Substitutions in a nanobody directed at a bacterial DNA breaking-rejoining protein

The target is a bacterial protein annotated as a DNA breaking-rejoining protein, and the sequence used may represent one domain of it. Its site combines strands, loops and short helices, with a hydrophobic patch flanked by charged residues. All structures and binding outcomes here are computed, and none has been measured.

Target sequence: MTRLFLSLVAALLAANTVLADDIRTERVRFHKGASSATVEGRIRGYESVDYLLGAREGQLMNVSMATDNRSNYFNVIAPGKTNEAMFIGSISGNQFEGTLPASGDYKIRVYLMRNAARRDEAAKYRLEMIVN

Starting nanobody sequence: QVQLQESGGGLVQPGGSLRLSCAASGDTSKVLLFGWYRQAPGHQRELVAVKFRYGSDIYTESVKGRFTISRDNARKMVYLQMNSLKPEDTAVYYCNAVLNSEAAYPGDYYEYWGQGTQVTVSS

Here is the predicted structure of the unmutated complex.
């Protein structure tokens, strides 16, 4: 009885965590000799996608997104941060340009604003990323 | 929490200069940007200048070359140096700060505003 309770609690917590927070991760790969990449994607509701982009301190990064949903944005998260953004698209719009503060994997997190996510809205987008 | 208090406004002749100050208190370590905005009677509040933590400063076109935003991290001060002032610069000027949200949802952020300081450019 006691061991069964412990297993049940652990399973419920794990299941709830997976269902409540679903972030998909995709590595961005440049073609040989290229400094840019374009990806197309879709999200719905509370879904988000992290696009991992390797870059070096001092490089200039440009990210832009075209989307069919006015509540669809992206953030830029520097290496070593989990959720703390260095750029928040819902404040500044769907274009980022900046000199990078660190070397490593940057996350470009695509999402819907909370109210649109709550309404289970969908977005179809095209993301262009340039690192020079 | 961040609190902002502006000072340095006043009456000045056309062509004159003023330096606005914004004293920040509280935890400023997570501030992404500080901004100066202005609002003239009957108009919407408009952006004047932004000091980004990560990126170049931005100025609205009508103030480029005349206004300079700067930050003193040790004193937790943000400044707006205003030179070559014109009557159309007359407004209440507000300091603003934007921070990451602690609630981890990507689109969330905290925004803090000062109470404003009046700048009047009149002969």

Numbering is sequential along each chain and follows no antibody scheme. Initially, binder L32, Y54, V98 and Y109 cover target M86, I88, I91 and P101, while CDR3 residues Y105 and P106 lie against target Y46, R109, Y111, M113 and R114. Salt bridges join binder K30 to target E84 and binder D108 to target R114. All substitutions are in the binder, each made on the best design so far.

As long as V98L, P106V and G107S are included in CDR3, the binder is predicted to underperform the starting design. L98 still touches target I91, but V106 loses the backbone hydrogen bond to target N75, and S107 trades a bond to target S90 for one to the R114 backbone. The pose shifts, and no single substitution can be blamed.

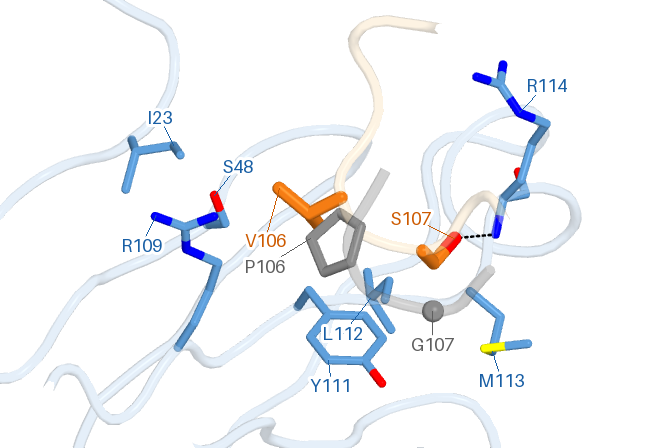
P106V and G107S near target R109, Y111 and R114, with old side chains gray, new ones orange and target residues blue. In every panel, a dashed line is a polar contact in that particular model; some don't hold up in repeat predictions, and the text doesn't count them.

Predicted binding after Y54W, Y105R and P106I is worse than that of the starting design. W54 preserves the tyrosine's contacts, whereas I106 reaches target I23 but loses the bond to N75. R105 gives up the ring's packing and its hydrogen bond to the target L112 backbone, and sits near target R114, where like charges probably repel.

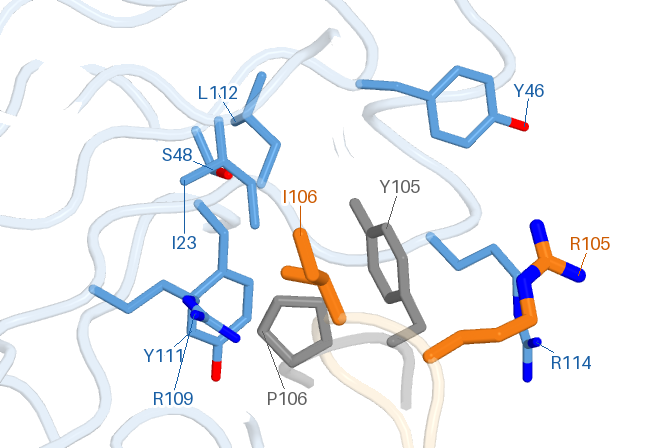
P106I and Y105R near target Y46, R109, Y111 and R114.

Next to the starting design, the Y109L variant is predicted to bind worse. The CDR3 leucine touches target I88 as well as I91, but binder L32, V98 and N100 lose packing against target M86, I91 and E84, respectively. These indirect losses may outweigh the local gain.

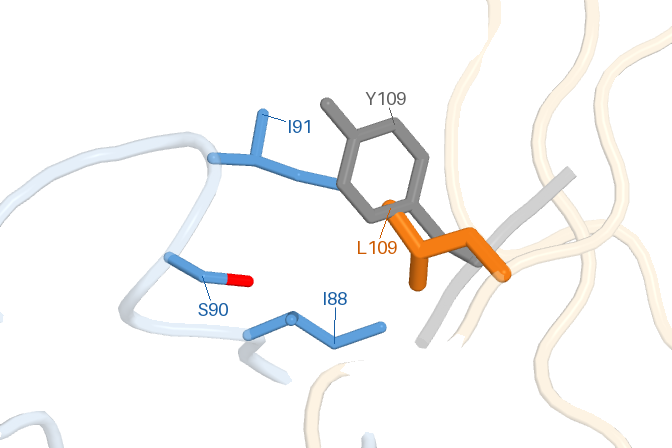
Y109L near target I88, S90 and I91.

With N100S, Y105K and D108P, the binder is predicted to fall far below the starting design. The original residues supply hydrogen bonds to the target A85 and L112 backbones and the salt bridge to R114. The variant cannot be placed reliably on the target, so its contacts are unknown.

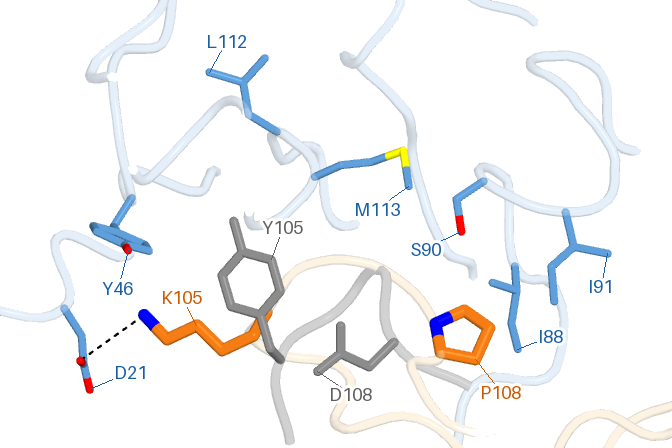
Y105K and D108P near target Y46, L112 and M113.

Predicted binding after F52Y is better than that of the starting design. In CDR2, the phenylalanine only grazes target S92, whereas the tyrosine lies against target M86, F87 and S92 and hydrogen-bonds to S92 and the I88 backbone. The added hydroxyl probably anchors the ring among polar groups at the edge of the hydrophobic patch. Although binder G107 loses its bond to target S90, this becomes the best design so far.

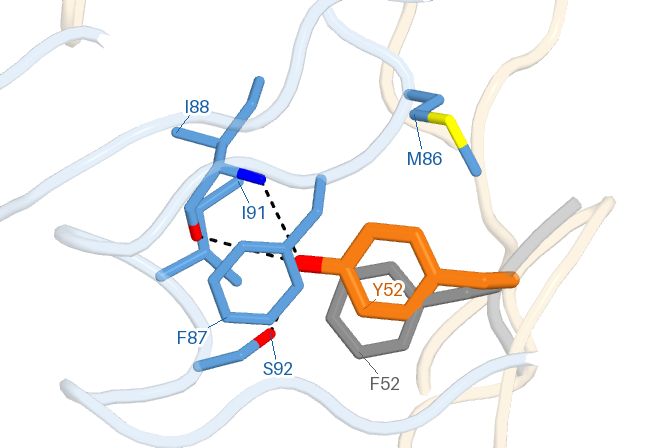
F52Y near target M86, F87, I88 and S92, with the old binder laid onto the new pose.

Next to the best design so far, the D108G variant is expected to bind worse. The salt bridge to target R114 disappears, and glycine makes no steady contact in its place. The acid therefore appears useful in this version of CDR3.

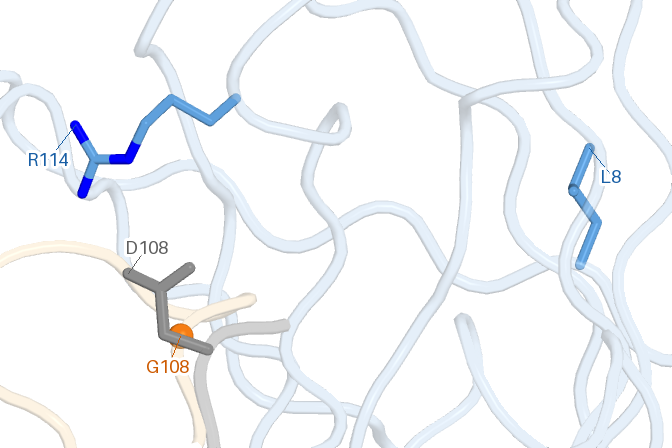
D108G near target R114.

With Y54L, S56P and I58T in CDR2, the binder is predicted to outbind the best design so far. L54 moves from target P101 to M86, P56 exchanges hydrogen bonds with target E97 for packing against F96 and G98, and T58 hydrogen-bonds to target S92, which isoleucine scarcely reaches. Binder R53 also gains a salt bridge to target E84. Proline may steady the loop, but the credit cannot be divided, and all three are carried forward.

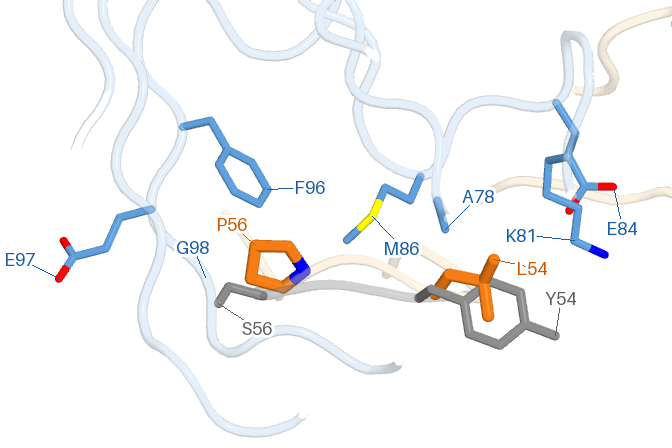
S56P and Y54L near target M86, F96, E97 and G98, with the old binder laid onto the new pose.

Predicted binding after G55D, N100I and P106A is far worse than that of the best design so far. No dependable pose emerges. Beforehand, G55 and N100 make only marginal contact, while P106 bonds to target N75 and rests against R109 and Y111. Glycine and proline both shape the backbone, so altered loop geometry is a possible cause.

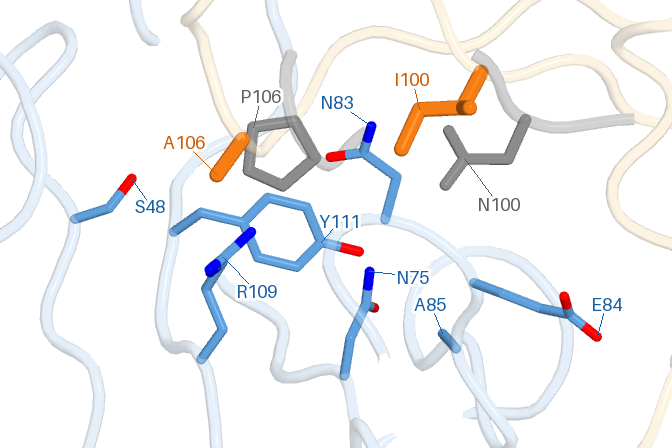
P106A and N100I near target N75, E84, R109 and Y111.

Next to the best design so far, the variant with R53K, A103S and A104L is predicted to bind better. K53 keeps the salt bridge to target E84 without the arginine's close approach to the like-charged target K81. In CDR3, where the alanines offer little, S103 hydrogen-bonds to target R114 and L104 leans on N83. Binder Y109 leaves target I91 for I88 and a hydrogen bond to N75. Any of these changes could contribute, and the three substitutions are retained together.

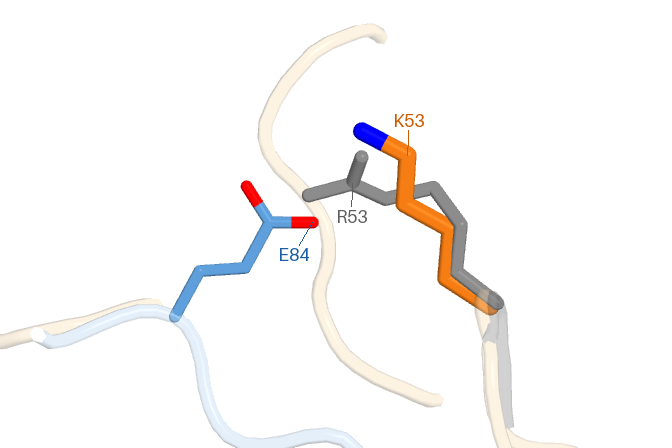
R53K near target E84.

As long as E102P, D108G and Y110V are included together, the binder is expected to track the best design so far closely. Positions 102 and 110 make no steady contact before or after. The salt bridge to target R114 is lost, but binder G107 gains a backbone hydrogen bond to that residue, which may compensate. The set is not adopted.

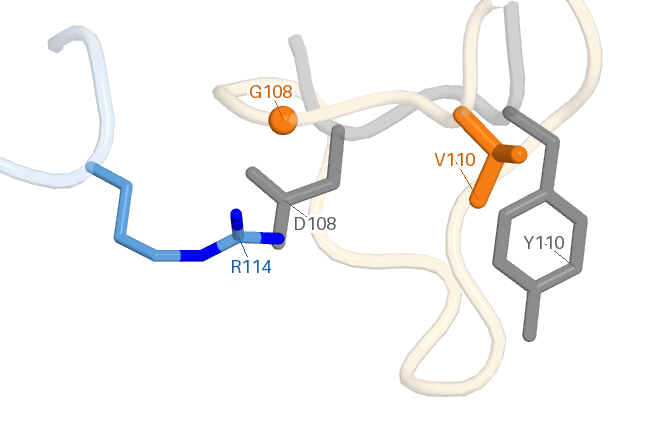
D108G and Y110V, with target R114.

Predicted binding after D108G alone is worse than that of the best design so far. The salt bridge and packing with target R114 are lost, as is the bond from binder N100 to the target N83 backbone. No G107 bond appears this time, suggesting that the acid matters unless the loop finds another hold on R114.

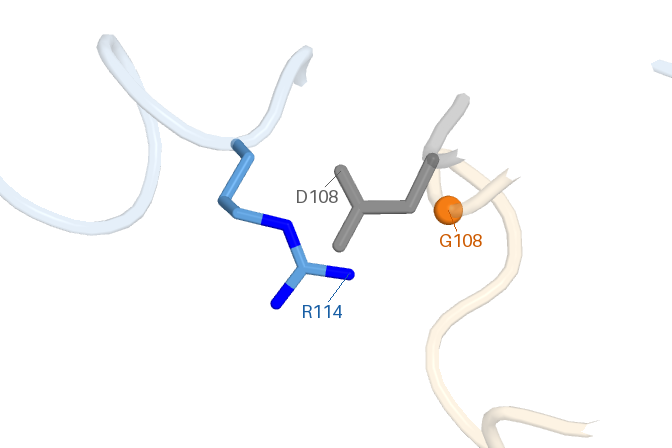
D108G beside target R114.

Next to the best design so far, the variant with K53R, P56M and V98N is predicted to bind far worse. The pose shifts, R53 forms no salt bridge to target E84, and M56 leaves target F96 and G98 for E97. N98 places a polar amide against the hydrophobic target I91, which binder L47 no longer touches. Arginine at 53 reaches target E84 in an earlier design, so the lost bridge may reflect the shift.

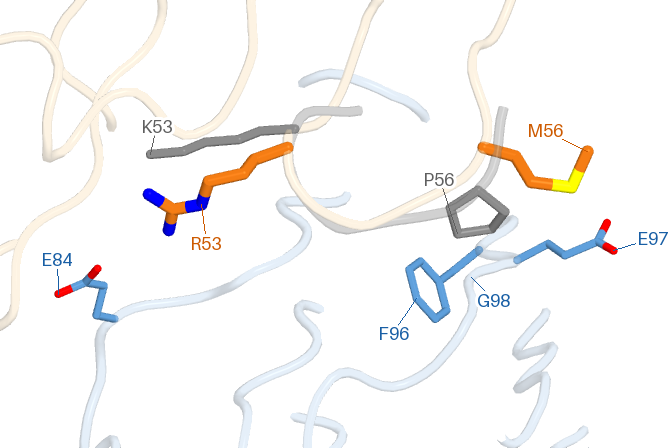
P56M and K53R near target E84, F96, E97 and G98.

With K30S, the binder is predicted to match the best design so far. This CDR1 lysine no longer holds its initial salt bridge to target E84, now paired with binder K53, and serine makes no steady contact either. The lysine stays.

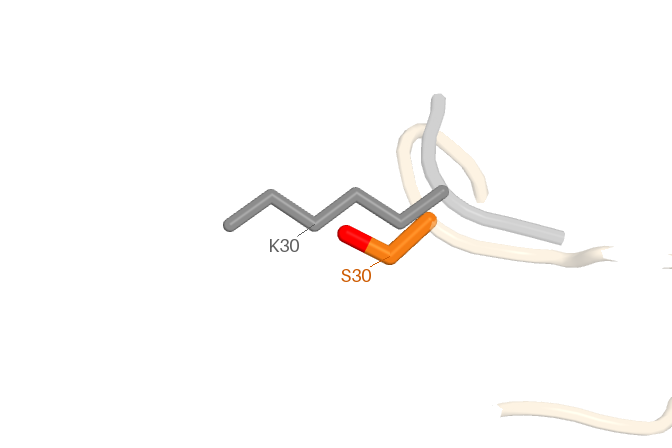
K30S, with no target residue close enough to be drawn.

Predicted binding after V31I, L104G and Y109L is on par with that of the best design so far. Position 31 stays out of contact, G104 largely releases target N83, and L109 exchanges target N75 and I88 for I91. The backbone bond between binder G107 and target R114 reappears and may offset the losses. The cost of Y109L thus seems to depend on context, and the set is not kept.

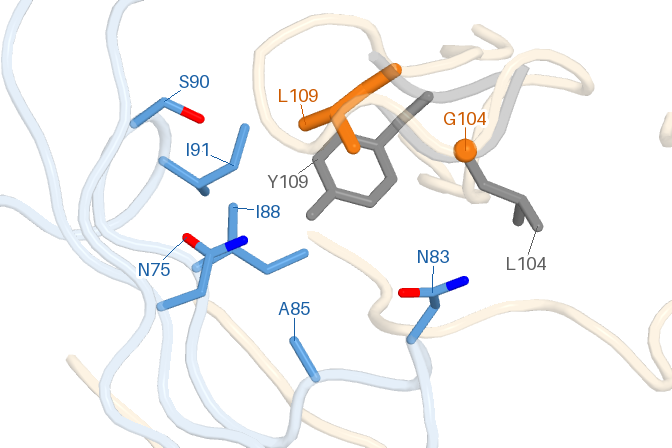
Y109L and L104G near target N75, N83, I88 and I91.

Next to the best design so far, the variant with V50N, G55V and P56S is expected to bind far worse. Locally it gains: N50 hydrogen-bonds to target S92, V55 meets target M86, F87 and F96, and S56 restores the bonds to target E97. However, the pose shifts, separating binder Y52 from target I88 and binder L47 from target I91. The new contacts apparently cannot replace this hydrophobic packing.

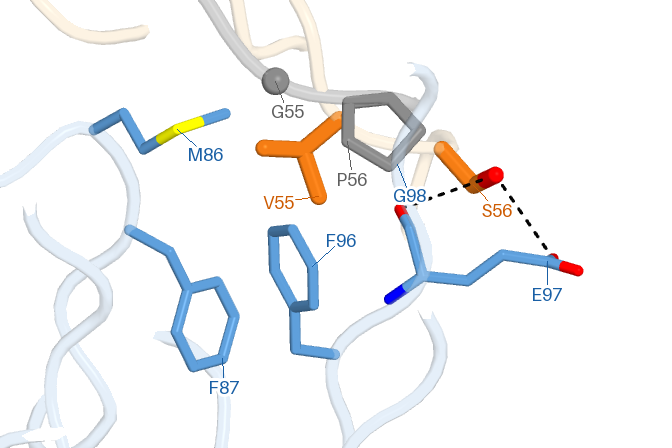
P56S and G55V near target M86, F87, F96 and E97.

With L54G, Y105S and Y109R, the binder is predicted to trail the best design so far by a wide margin. G54 gives up packing against target K81 and M86, and S105 is apparently too short to keep the tyrosine's hold on target Y46, L112 and R114. R109 of the binder swaps target N75 and I88 for S90 and I91. Losing bulky side chains from both loops is a plausible cause.

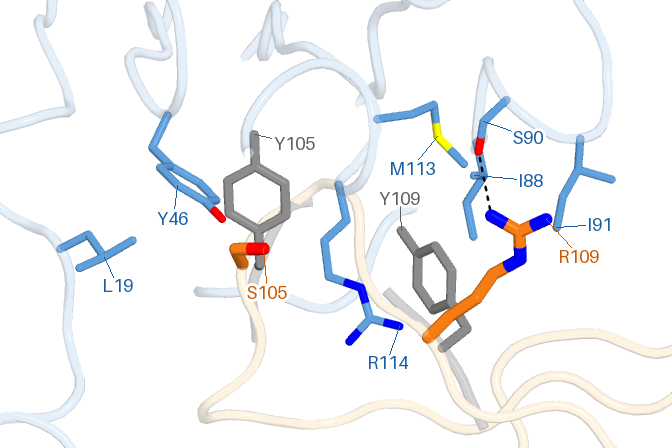
Y105S and Y109R near target Y46, S90, I91 and R114.

Predicted binding after G55V, L104P and Y105F is far worse than that of the best design so far. V55 touches target F96, P104 leaves target N83, and F105 keeps the ring contacts but, lacking a hydroxyl, loses the bond to the target L112 backbone. Binder L47, Y52 and K53 also lose contacts with target I91, I88 and E84, respectively. The first two losses recur from the other G55V design, hinting that a side chain here disturbs CDR2.

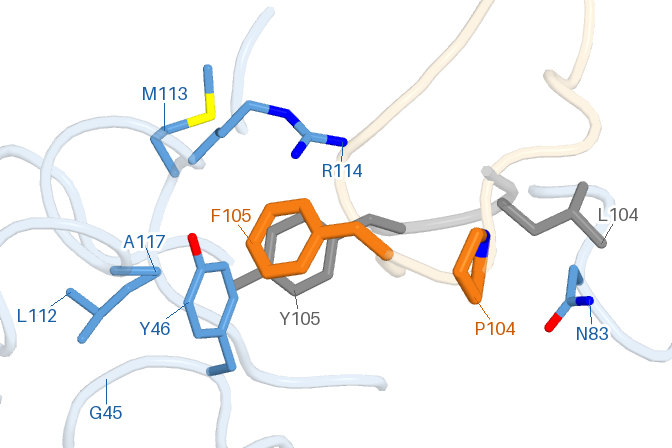
Y105F and L104P near target Y46, N83, L112 and R114.

Next to the best design so far, the E102P variant is predicted to bind equally well. Neither residue makes steady contact with the target, which probably explains the tolerance, and the glutamate stays.

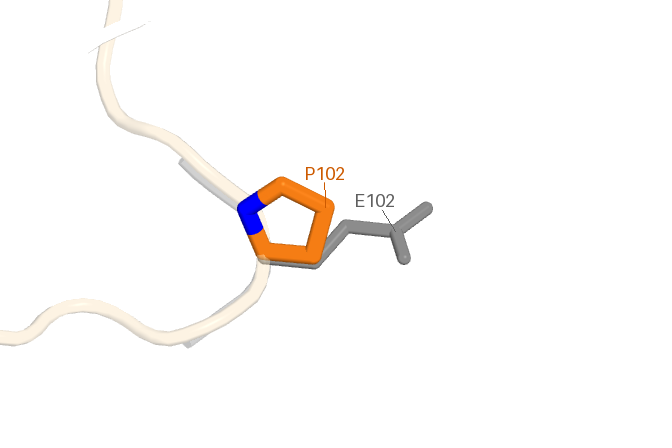
E102P, with no target residue close enough to be drawn.

The best design overall carries F52Y, R53K, Y54L, S56P, I58T, A103S and A104L. It is predicted to bind far better than the starting design, with a confidently modelled interface.

Final nanobody sequence: QVQLQESGGGLVQPGGSLRLSCAASGDTSKVLLFGWYRQAPGHQRELVAVKYKLGPDTYTESVKGRFTISRDNARKMVYLQMNSLKPEDTAVYYCNAVLNSESLYPGDYYEYWGQGTQVTVSS

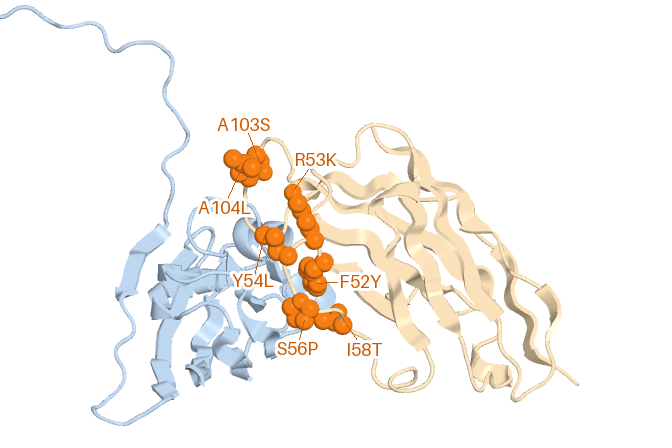
The final complex, with the target pale blue, the binder pale orange and side chains that differ from the start as orange spheres.

The predictions favor a binder that covers the target's M86, F87, I88 and I91 patch and hydrogen-bonds around its edge. Tyrosine at binder position 52 does both and is the only gain isolated to one substitution. Nonpolar L33, L47, L54, P56 and V98 extend the packing, threonine at 58 pairs with target S92, and lysine at 53 pairs with target E84. In CDR3, the predictions favor tyrosine at 105 for target Y46 and L112, proline at 106 for target R109 and Y111, and aspartate at 108, alongside serine at 103, for target R114. Tyrosine at 109 is preferred in some contexts, while binder positions 30 and 102 tolerate the changes tried.

The predictions disfavor removing the partner of target R114 without compensation, placing positive charge beside it, and gaining local contacts at the expense of packing on target I88 and I91. Every design replacing binder G55, N100, Y105 or P106 is also predicted to bind worse, although each of these is changed only in combination.